Varying an antibody against a Rhodococcus heme-binding protein

A phenylalanine sits on a helix near the end of our target, a heme-binding protein from Rhodococcus. With leucines from another helix it makes an oily patch, ringed by arginines, acidic residues and histidines. Our binder, an antibody Fv, is modelled against this surface.

The target sequence: MTLTATRAQLALDLARRHAATFDAAVAVSVVDDAGNLMCCSRTDGAASELLESATRTALGAARRMSGTPDGRGVEPAPGVTVDCGVVPAWTPHPADKPGAVGVLAVATSVSGAGPRIVETVIDEIRRFDERHRHNIS

The starting design: VH: EVQLVQSGAEVKKPGESLKISCKGSGYTFTLFTIGWVRQMPGKGLEWMGLIHAYDDYTEYSPSFQGQVTISADKSITTAYLQWSSLKASDTAMYYCAREDTFFPGRDLSWGQGTLVTVSS VL: DIVMTQTPLSSPVTLGQPASISCRSSQSLVFSSGINGLSWLQQRPGQPPRLLIYEASNLASGVPDRFSGSGAGTDFTLKISRVEAEDVGVYYCMQNRQNPVTFGGGTKVEIK

Backbone model:
Amino acid sequence: MTLTATRAQLALDLARRHAATFDAAVAVSVVDDAGNLMCCSRTDGAASELLESATRTALGAARRMSGTPDGRGVEPAPGVTVDCGVVPAWTPHPADKPGAVGVLAVATSVSGAGPRIVETVIDEIRRFDERHRHNIS
Amino acid sequence: EVQLVQSGAEVKKPGESLKISCKGSGYTFTLFTIGWVRQMPGKGLEWMGLIHAYDDYTEYSPSFQGQVTISADKSITTAYLQWSSLKASDTAMYYCAREDTFFPGRDLSWGQGTLVTVSS
Amino acid sequence: DIVMTQTPLSSPVTLGQPASISCRSSQSLVFSSGINGLSWLQQRPGQPPRLLIYEASNLASGVPDRFSGSGAGTDFTLKISRVEAEDVGVYYCMQNRQNPVTFGGGTKVEIK
């Protein structure tokens, strides 16, 4: 299964919604498991460097889907964090573990916001999938 | 403030078509689901179906599959419920309800209702 | 489809006394995250439904704290600690764990 443009945009839109609840300026990037950029954006007030950092981190993580988390090639600027989460594949069977089809990355200078945004988005996608599991179509 | 404003009451005859609307404001329309709920006079609530505004995915209750069409227009943040041929048994109050697509039940809000009366 | 069974059908209550409404589902309403896809709605006479409780136990914004929800899995309860005149109406449980969304049959709360 591959990451669709719709699912990538969904992850991006959810991340932006949660950034607003933290009053956080963020940059968001979503890449597929082959390391292709699917979509990205930054909120008003987010420095342009945040977008580059999010995108590079997401691409690096996609190359290492099952690898170590310390494979970053470039350190973010001081006071900036970049956090990643894997975007799961949809599966119709509740017992099946979904594979990763992409990476969501969030860059921000707001302390603690990035990890919470990423975790919340991934949980939302899982809950969406669980609600629709009874339909295989 | 989140608002769902439905189109006004309708009086129709059997066999006529009808499209009622539900305009949302005060929220990010594409991240929410619009559901339609029927309440027949003196009866409880019946879920008819939903539309996900971000991709126009629709799903119908088996009881309403083929009976109605649900659609949306993102550019004006409006969802629709329509019949091609009304029956007298379609006389009811129709509510739209907005819920978070990804946190079902959270931030659930309701339109004011549209009374549809179908009589000969 | 998930069947929602709601009791009682009618709950006449003296002002200031508690009321309790039960809802049972034919299947578990728990998401893998641990959240219960169960809401409680109030419909006052002549008004649209209103969200009271979401995720089984969380009070919706603007709802007085005399309302509380409890339960998990298949058994849920809505309690009103002290019924007021404005609480007259029909109460519904609603499951949104799984499509199609389904409702309980409703409980009419009236003042004796």

Each mutation's effect is inferred from how a model rates the interface, so structures and outcomes alike are computed, not measured. Numbering runs sequentially along each chain. Antibody residues are labelled heavy or light, and the rest belong to the target.

At the start, heavy CDR3 covers that phenylalanine, Phe128, and forms salt bridges to Arg17 and Arg131, while light CDR1 lies along Arg127 and Glu130. Each mutant is built on, and compared with, the best design so far, the incumbent.

We begin with aspartate in place of heavy Leu50 and lysine in place of light Phe31. Predicted binding is far weaker. The leucine, in heavy CDR2, only grazes Arg131, while the phenylalanine rests against Arg127 and Glu130. With both made charged, the model cannot place the antibody reliably. Losing nonpolar surface may be the cost, but we cannot say at which position.

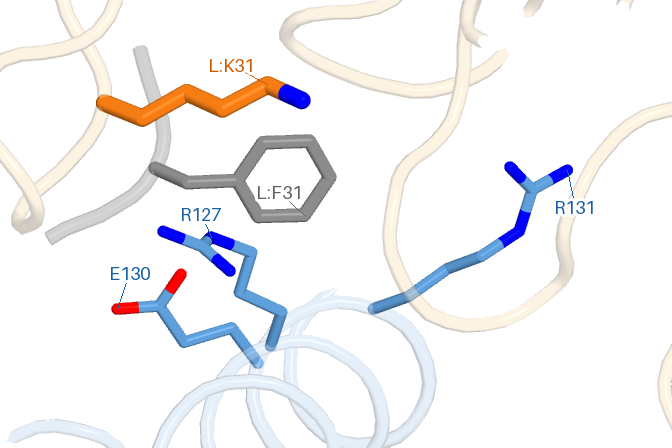
Lysine in place of light Phe31, with the old side chain gray, the new one orange, and target residues Arg127, Glu130 and Arg131 blue. Here and below, any dashes link polar atoms that lie close in one sampled model; a bond that most other predictions lack is treated as absent in the text.

Next come tyrosine in place of heavy Phe32 and isoleucine in place of heavy His52. This mutant comes out ahead in the prediction. In heavy CDR1, the old ring brushes Arg17, and the tyrosine has no lasting contact. In heavy CDR2, isoleucine keeps the histidine's packing against Phe128 but gives up its packing and hydrogen bond with His132. Nearby, heavy Tyr54 gains a hydrogen bond to Asp13. A nonpolar neighbour may suit Phe128, though neither mutation is tested alone. Both carry forward.

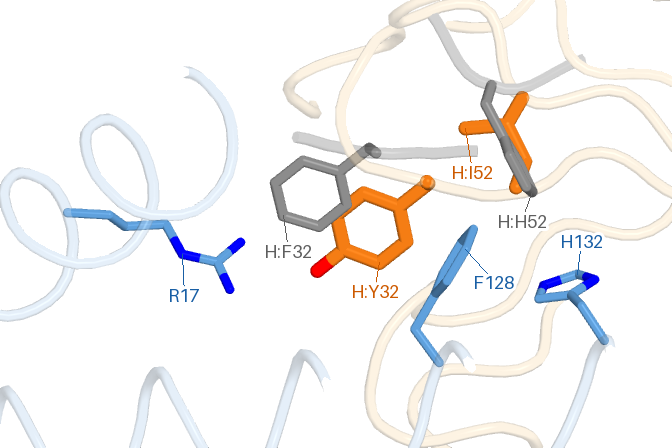
Isoleucine in place of heavy His52 and tyrosine in place of heavy Phe32, with target Arg17, Phe128 and His132.

Now take aspartate in place of heavy Leu31 and tryptophan in place of light Phe31. The predicted effect is strongly negative. The aspartate, in heavy CDR1, skims Arg17 just as leucine does, forming no salt bridge. Tryptophan holds Arg127 and Glu130 but loses the incumbent's contact with Arg131. Heavy Tyr54 gains packing against Asp13, yet heavy Phe102, Phe103 and Pro104 lose theirs against Leu10, Glu124 and Arg127 respectively, suggesting that the pair unsettles heavy CDR3.

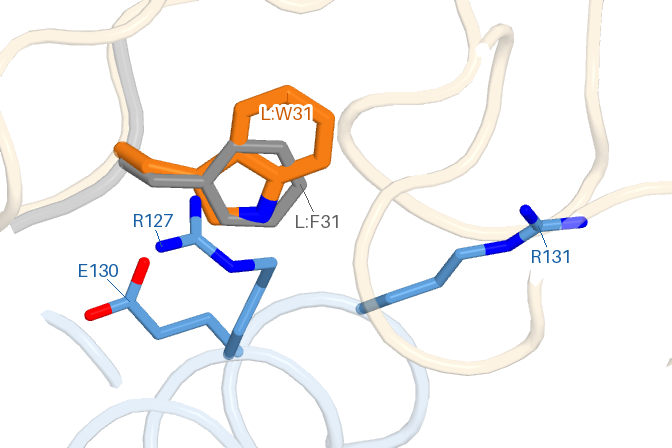
Tryptophan in place of light Phe31, beside target Arg127, Glu130 and Arg131.

With glycine in place of heavy Ile52 and glutamine in place of light Arg97, the antibody is expected to be a much weaker binder. Glycine removes the side chain that meets Phe128, and in light CDR3 the arginine that hydrogen-bonds to the backbone of Glu130 is gone. No dependable complex emerges, and either loss could be responsible.

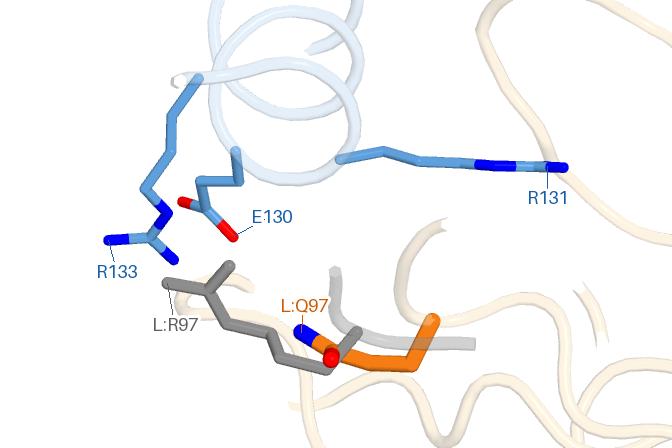
Glutamine in place of light Arg97, with target Glu130, Arg131 and Arg133.

Consider glutamate in place of heavy Thr101. It comes out far behind in the prediction. This CDR3 threonine lies against Phe128, and the mutant has no trustworthy docked arrangement. A carboxylate probably pays dearly for shedding water beside an aromatic ring.

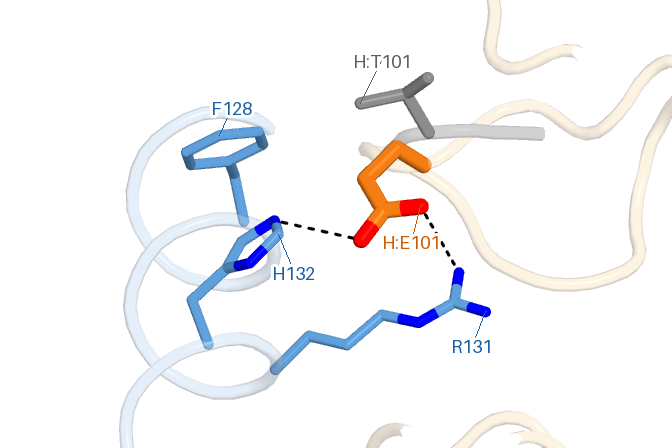
Glutamate in place of heavy Thr101, near target Phe128, Arg131 and His132.

In the same loop, we have alanine in place of heavy Glu99. Predicted binding is much weaker. The glutamate forms a salt bridge with Arg131, which a methyl group cannot do, and the antibody's placement becomes uncertain. As the only mutation here, it points to that charge pair as an anchor.

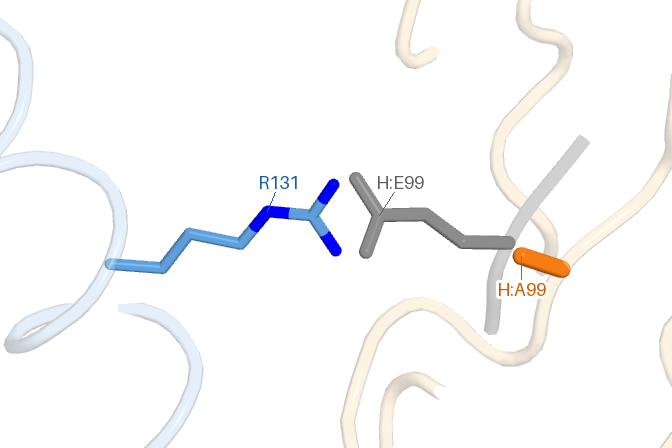
Alanine in place of heavy Glu99, with target Arg131.

Another mutant combines arginine in place of heavy Phe102 with tyrosine in place of light Phe31. The prediction puts it far behind. Heavy Phe102 nestles among Leu10, Leu14, Glu124 and Phe128, spanning both helices, with a backbone hydrogen bond to Arg127. Light Phe31 lies across Arg127, Glu130 and Arg131. The new contacts cannot be read with confidence. Charge in the oily patch is a plausible problem, but the tyrosine may contribute.

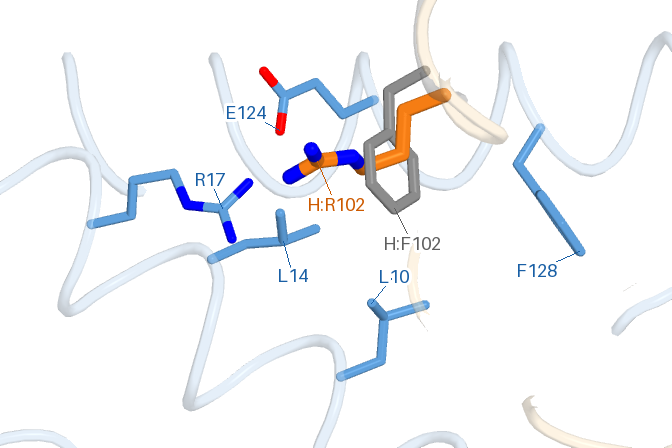
Arginine in place of heavy Phe102, among target Leu10, Leu14, Glu124 and Phe128.

Over in light CDR3, put aspartate in place of light Asn96. The predicted effect is large and negative. Either side chain only brushes Arg131, so the acid earns no salt bridge. Meanwhile Arg127 loses its packing with heavy Pro104 and its hydrogen bond with light Ser33. Perhaps an unpaired charge shifts the neighbouring loops.

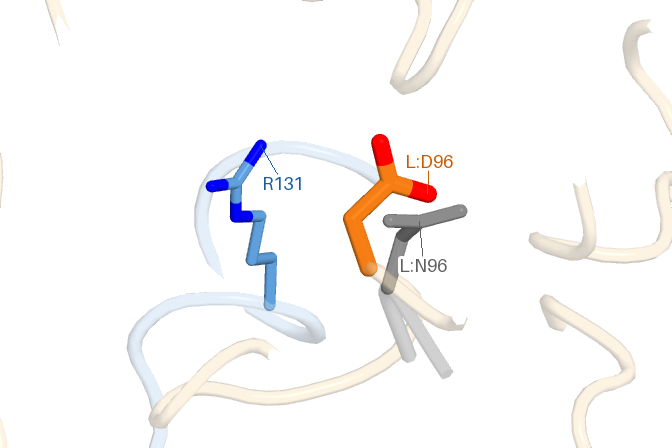
Aspartate in place of light Asn96, near target Arg131.

Then we have tyrosine in place of both light Phe31 and light Asn96. This is expected to be a weaker binder. Light Tyr31 keeps Arg127 and Glu130 but lets go of Arg131, which light Tyr96, like the asparagine, scarcely reaches. Heavy Pro104 comes away from Arg127 and Arg131, and heavy Tyr57 from His132. Added bulk at either position may disturb the fit.

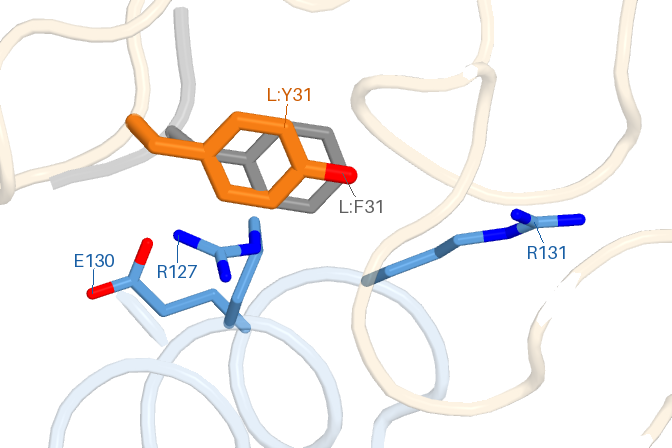
Tyrosine in place of light Phe31, with target Arg127, Glu130 and Arg131.

Back in heavy CDR3, leucine in place of heavy Thr101 makes predicted binding weaker. Leucine still meets Phe128, though heavy Tyr57 loses contact with His132. The penalty is smaller than glutamate's, which suggests a position that prefers a compact side chain and tolerates nonpolar bulk better than negative charge.

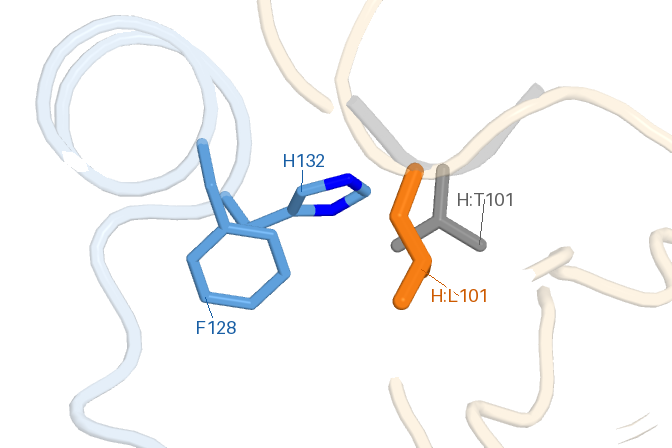
Leucine in place of heavy Thr101, beside target Phe128 and His132.

One residue along, asparagine in place of heavy Phe102 comes out far behind in the prediction. The model finds no convincing way to seat this mutant. A short polar amide presumably cannot replace a ring that reaches Leu10, Leu14, Glu124 and Phe128 together.

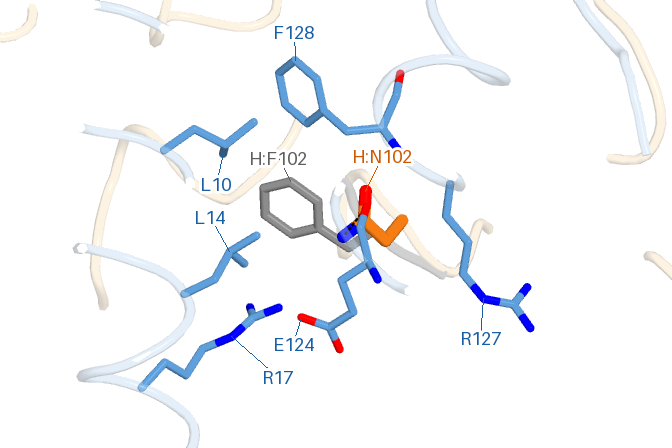
Asparagine in place of heavy Phe102, with target Leu10, Leu14, Glu124, Arg127 and Phe128.

What about leucine in place of heavy Phe102, with tyrosine in place of light Ile35? Predicted binding is far weaker. Leucine retains Leu14, Glu124, Phe128 and the backbone hydrogen bond to Arg127, and the tyrosine in light CDR1 leans on Arg127 as isoleucine does. But Leu10 loses its packing with both heavy position 102 and heavy Tyr54. Leucine may lack the reach, although this pair cannot establish that.

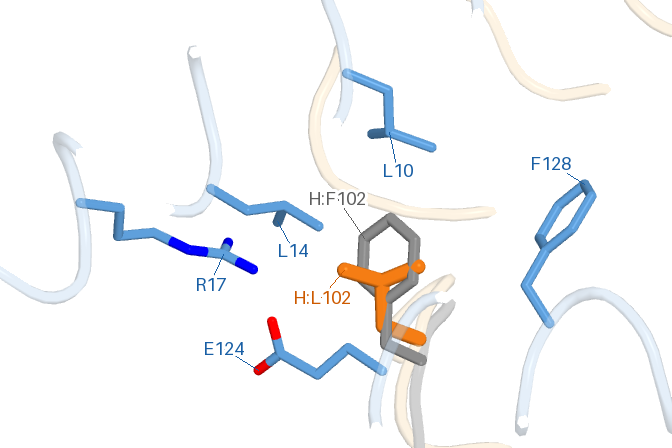
Leucine in place of heavy Phe102, among target Leu10, Leu14, Glu124 and Phe128.

Here is leucine in place of heavy Phe102 by itself. The predicted effect is strongly negative, and this time the complex is too uncertain to interpret. So the leucine is enough to do the damage. With asparagine and arginine also behind, we infer that the patch around Phe128 calls for a broad aromatic ring, beyond simple hydrophobicity.

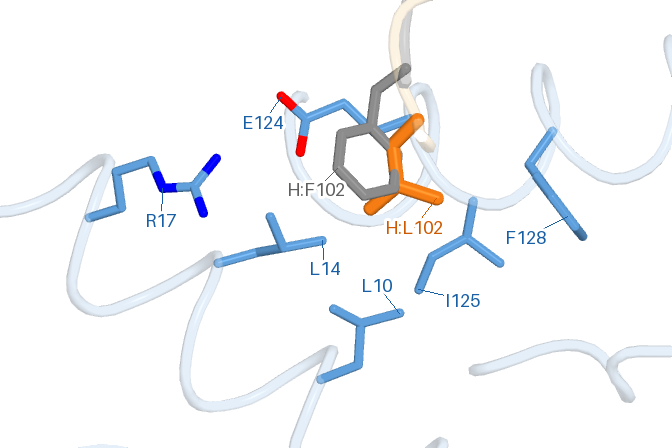
Leucine in place of heavy Phe102, with target Leu10, Leu14, Glu124, Ile125 and Phe128.

Now take lysine in place of heavy Tyr57 and aspartate in place of light Asn99. This mutant is expected to be a stronger binder. In light CDR3, aspartate keeps the asparagine's backbone link to Arg131 and hydrogen bond to His132. It trades a hydrogen bond and packing with Arg131 for a salt bridge, and its backbone bonds to His134. In heavy CDR2, lysine gives up the tyrosine's packing against His132 and sits near the similarly charged Arg133. Heavy Leu31, Ile52 and Tyr54 gain packing against Arg17, His132 and Asp13 respectively, while heavy Pro104 loses Arg127. The salt bridge is an appealing explanation, but the mutations are not separated. Both join the incumbent.

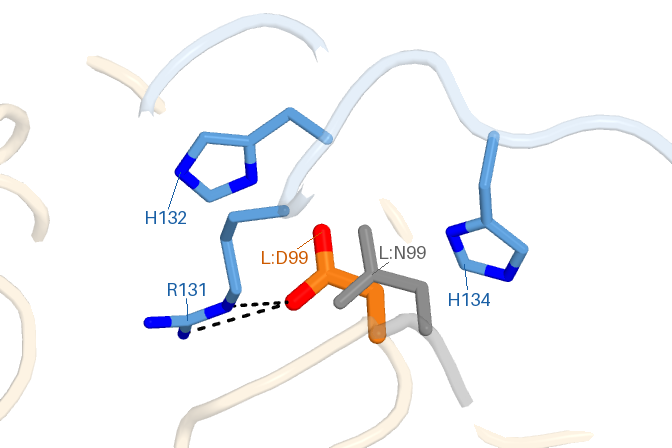
Aspartate in place of light Asn99, with target Arg131, His132 and His134.

In heavy CDR3, put arginine in place of heavy Phe103. Predicted binding is stronger. Arginine preserves the ring's packing against Glu124 and Arg127 and adds a salt bridge to Glu124. Arg127 regains heavy Pro104 and pairs with light Glu55 in light CDR2, and heavy Lys57 no longer sits close to Arg133. These gains apparently outweigh the new charge's proximity to Arg17, along with the loss of heavy Tyr54's packing against Asp13 and heavy Phe102's backbone bond to Arg127. The mutation is kept.

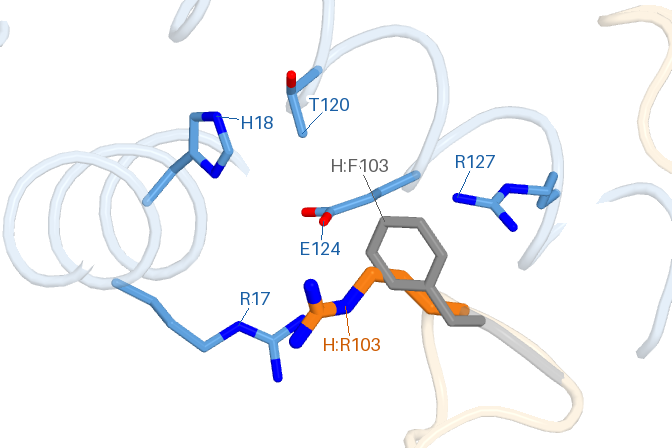
Arginine in place of heavy Phe103, with target Arg17, Glu124 and Arg127.

That mutant is the best of the series, far ahead of the start in the prediction and with a confidently modelled interface. It carries heavy Tyr32, heavy Ile52, heavy Lys57, heavy Arg103 and light Asp99.

The final design: VH: EVQLVQSGAEVKKPGESLKISCKGSGYTFTLYTIGWVRQMPGKGLEWMGLIIAYDDKTEYSPSFQGQVTISADKSITTAYLQWSSLKASDTAMYYCAREDTFRPGRDLSWGQGTLVTVSS VL: DIVMTQTPLSSPVTLGQPASISCRSSQSLVFSSGINGLSWLQQRPGQPPRLLIYEASNLASGVPDRFSGSGAGTDFTLKISRVEAEDVGVYYCMQNRQDPVTFGGGTKVEIK

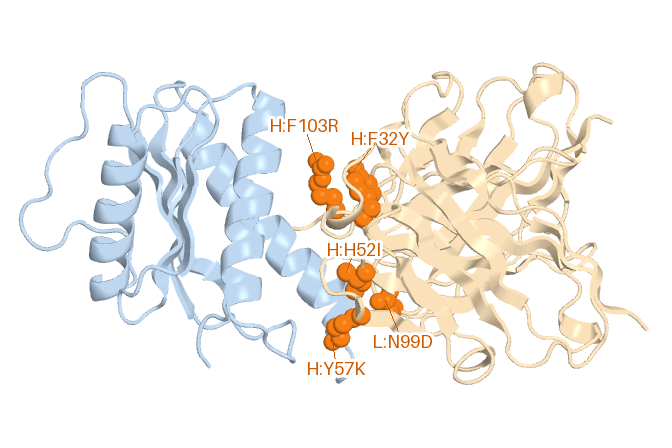
The whole final complex, with the target pale blue, the antibody pale orange, and side chains that differ from the start as orange spheres.

So what does this target want? Over Phe128 and its neighbouring leucines, the predictions favor phenylalanine at heavy 102 and compact threonine at heavy 101, flanked in the best design by heavy Ile52 and heavy Tyr54. Around that patch, they favor charges that reach a partner: glutamate at heavy 99 for Arg131, arginine at heavy 103 for Glu124 and, on the evidence of a paired mutation, aspartate at light 99 for Arg131. They also lean toward phenylalanine at light 31, though it is never varied alone. They argue against shrinking the ring at heavy 102 or making that position polar, against bulk or negative charge at heavy 101, and against acids that lie near an arginine without pairing with it.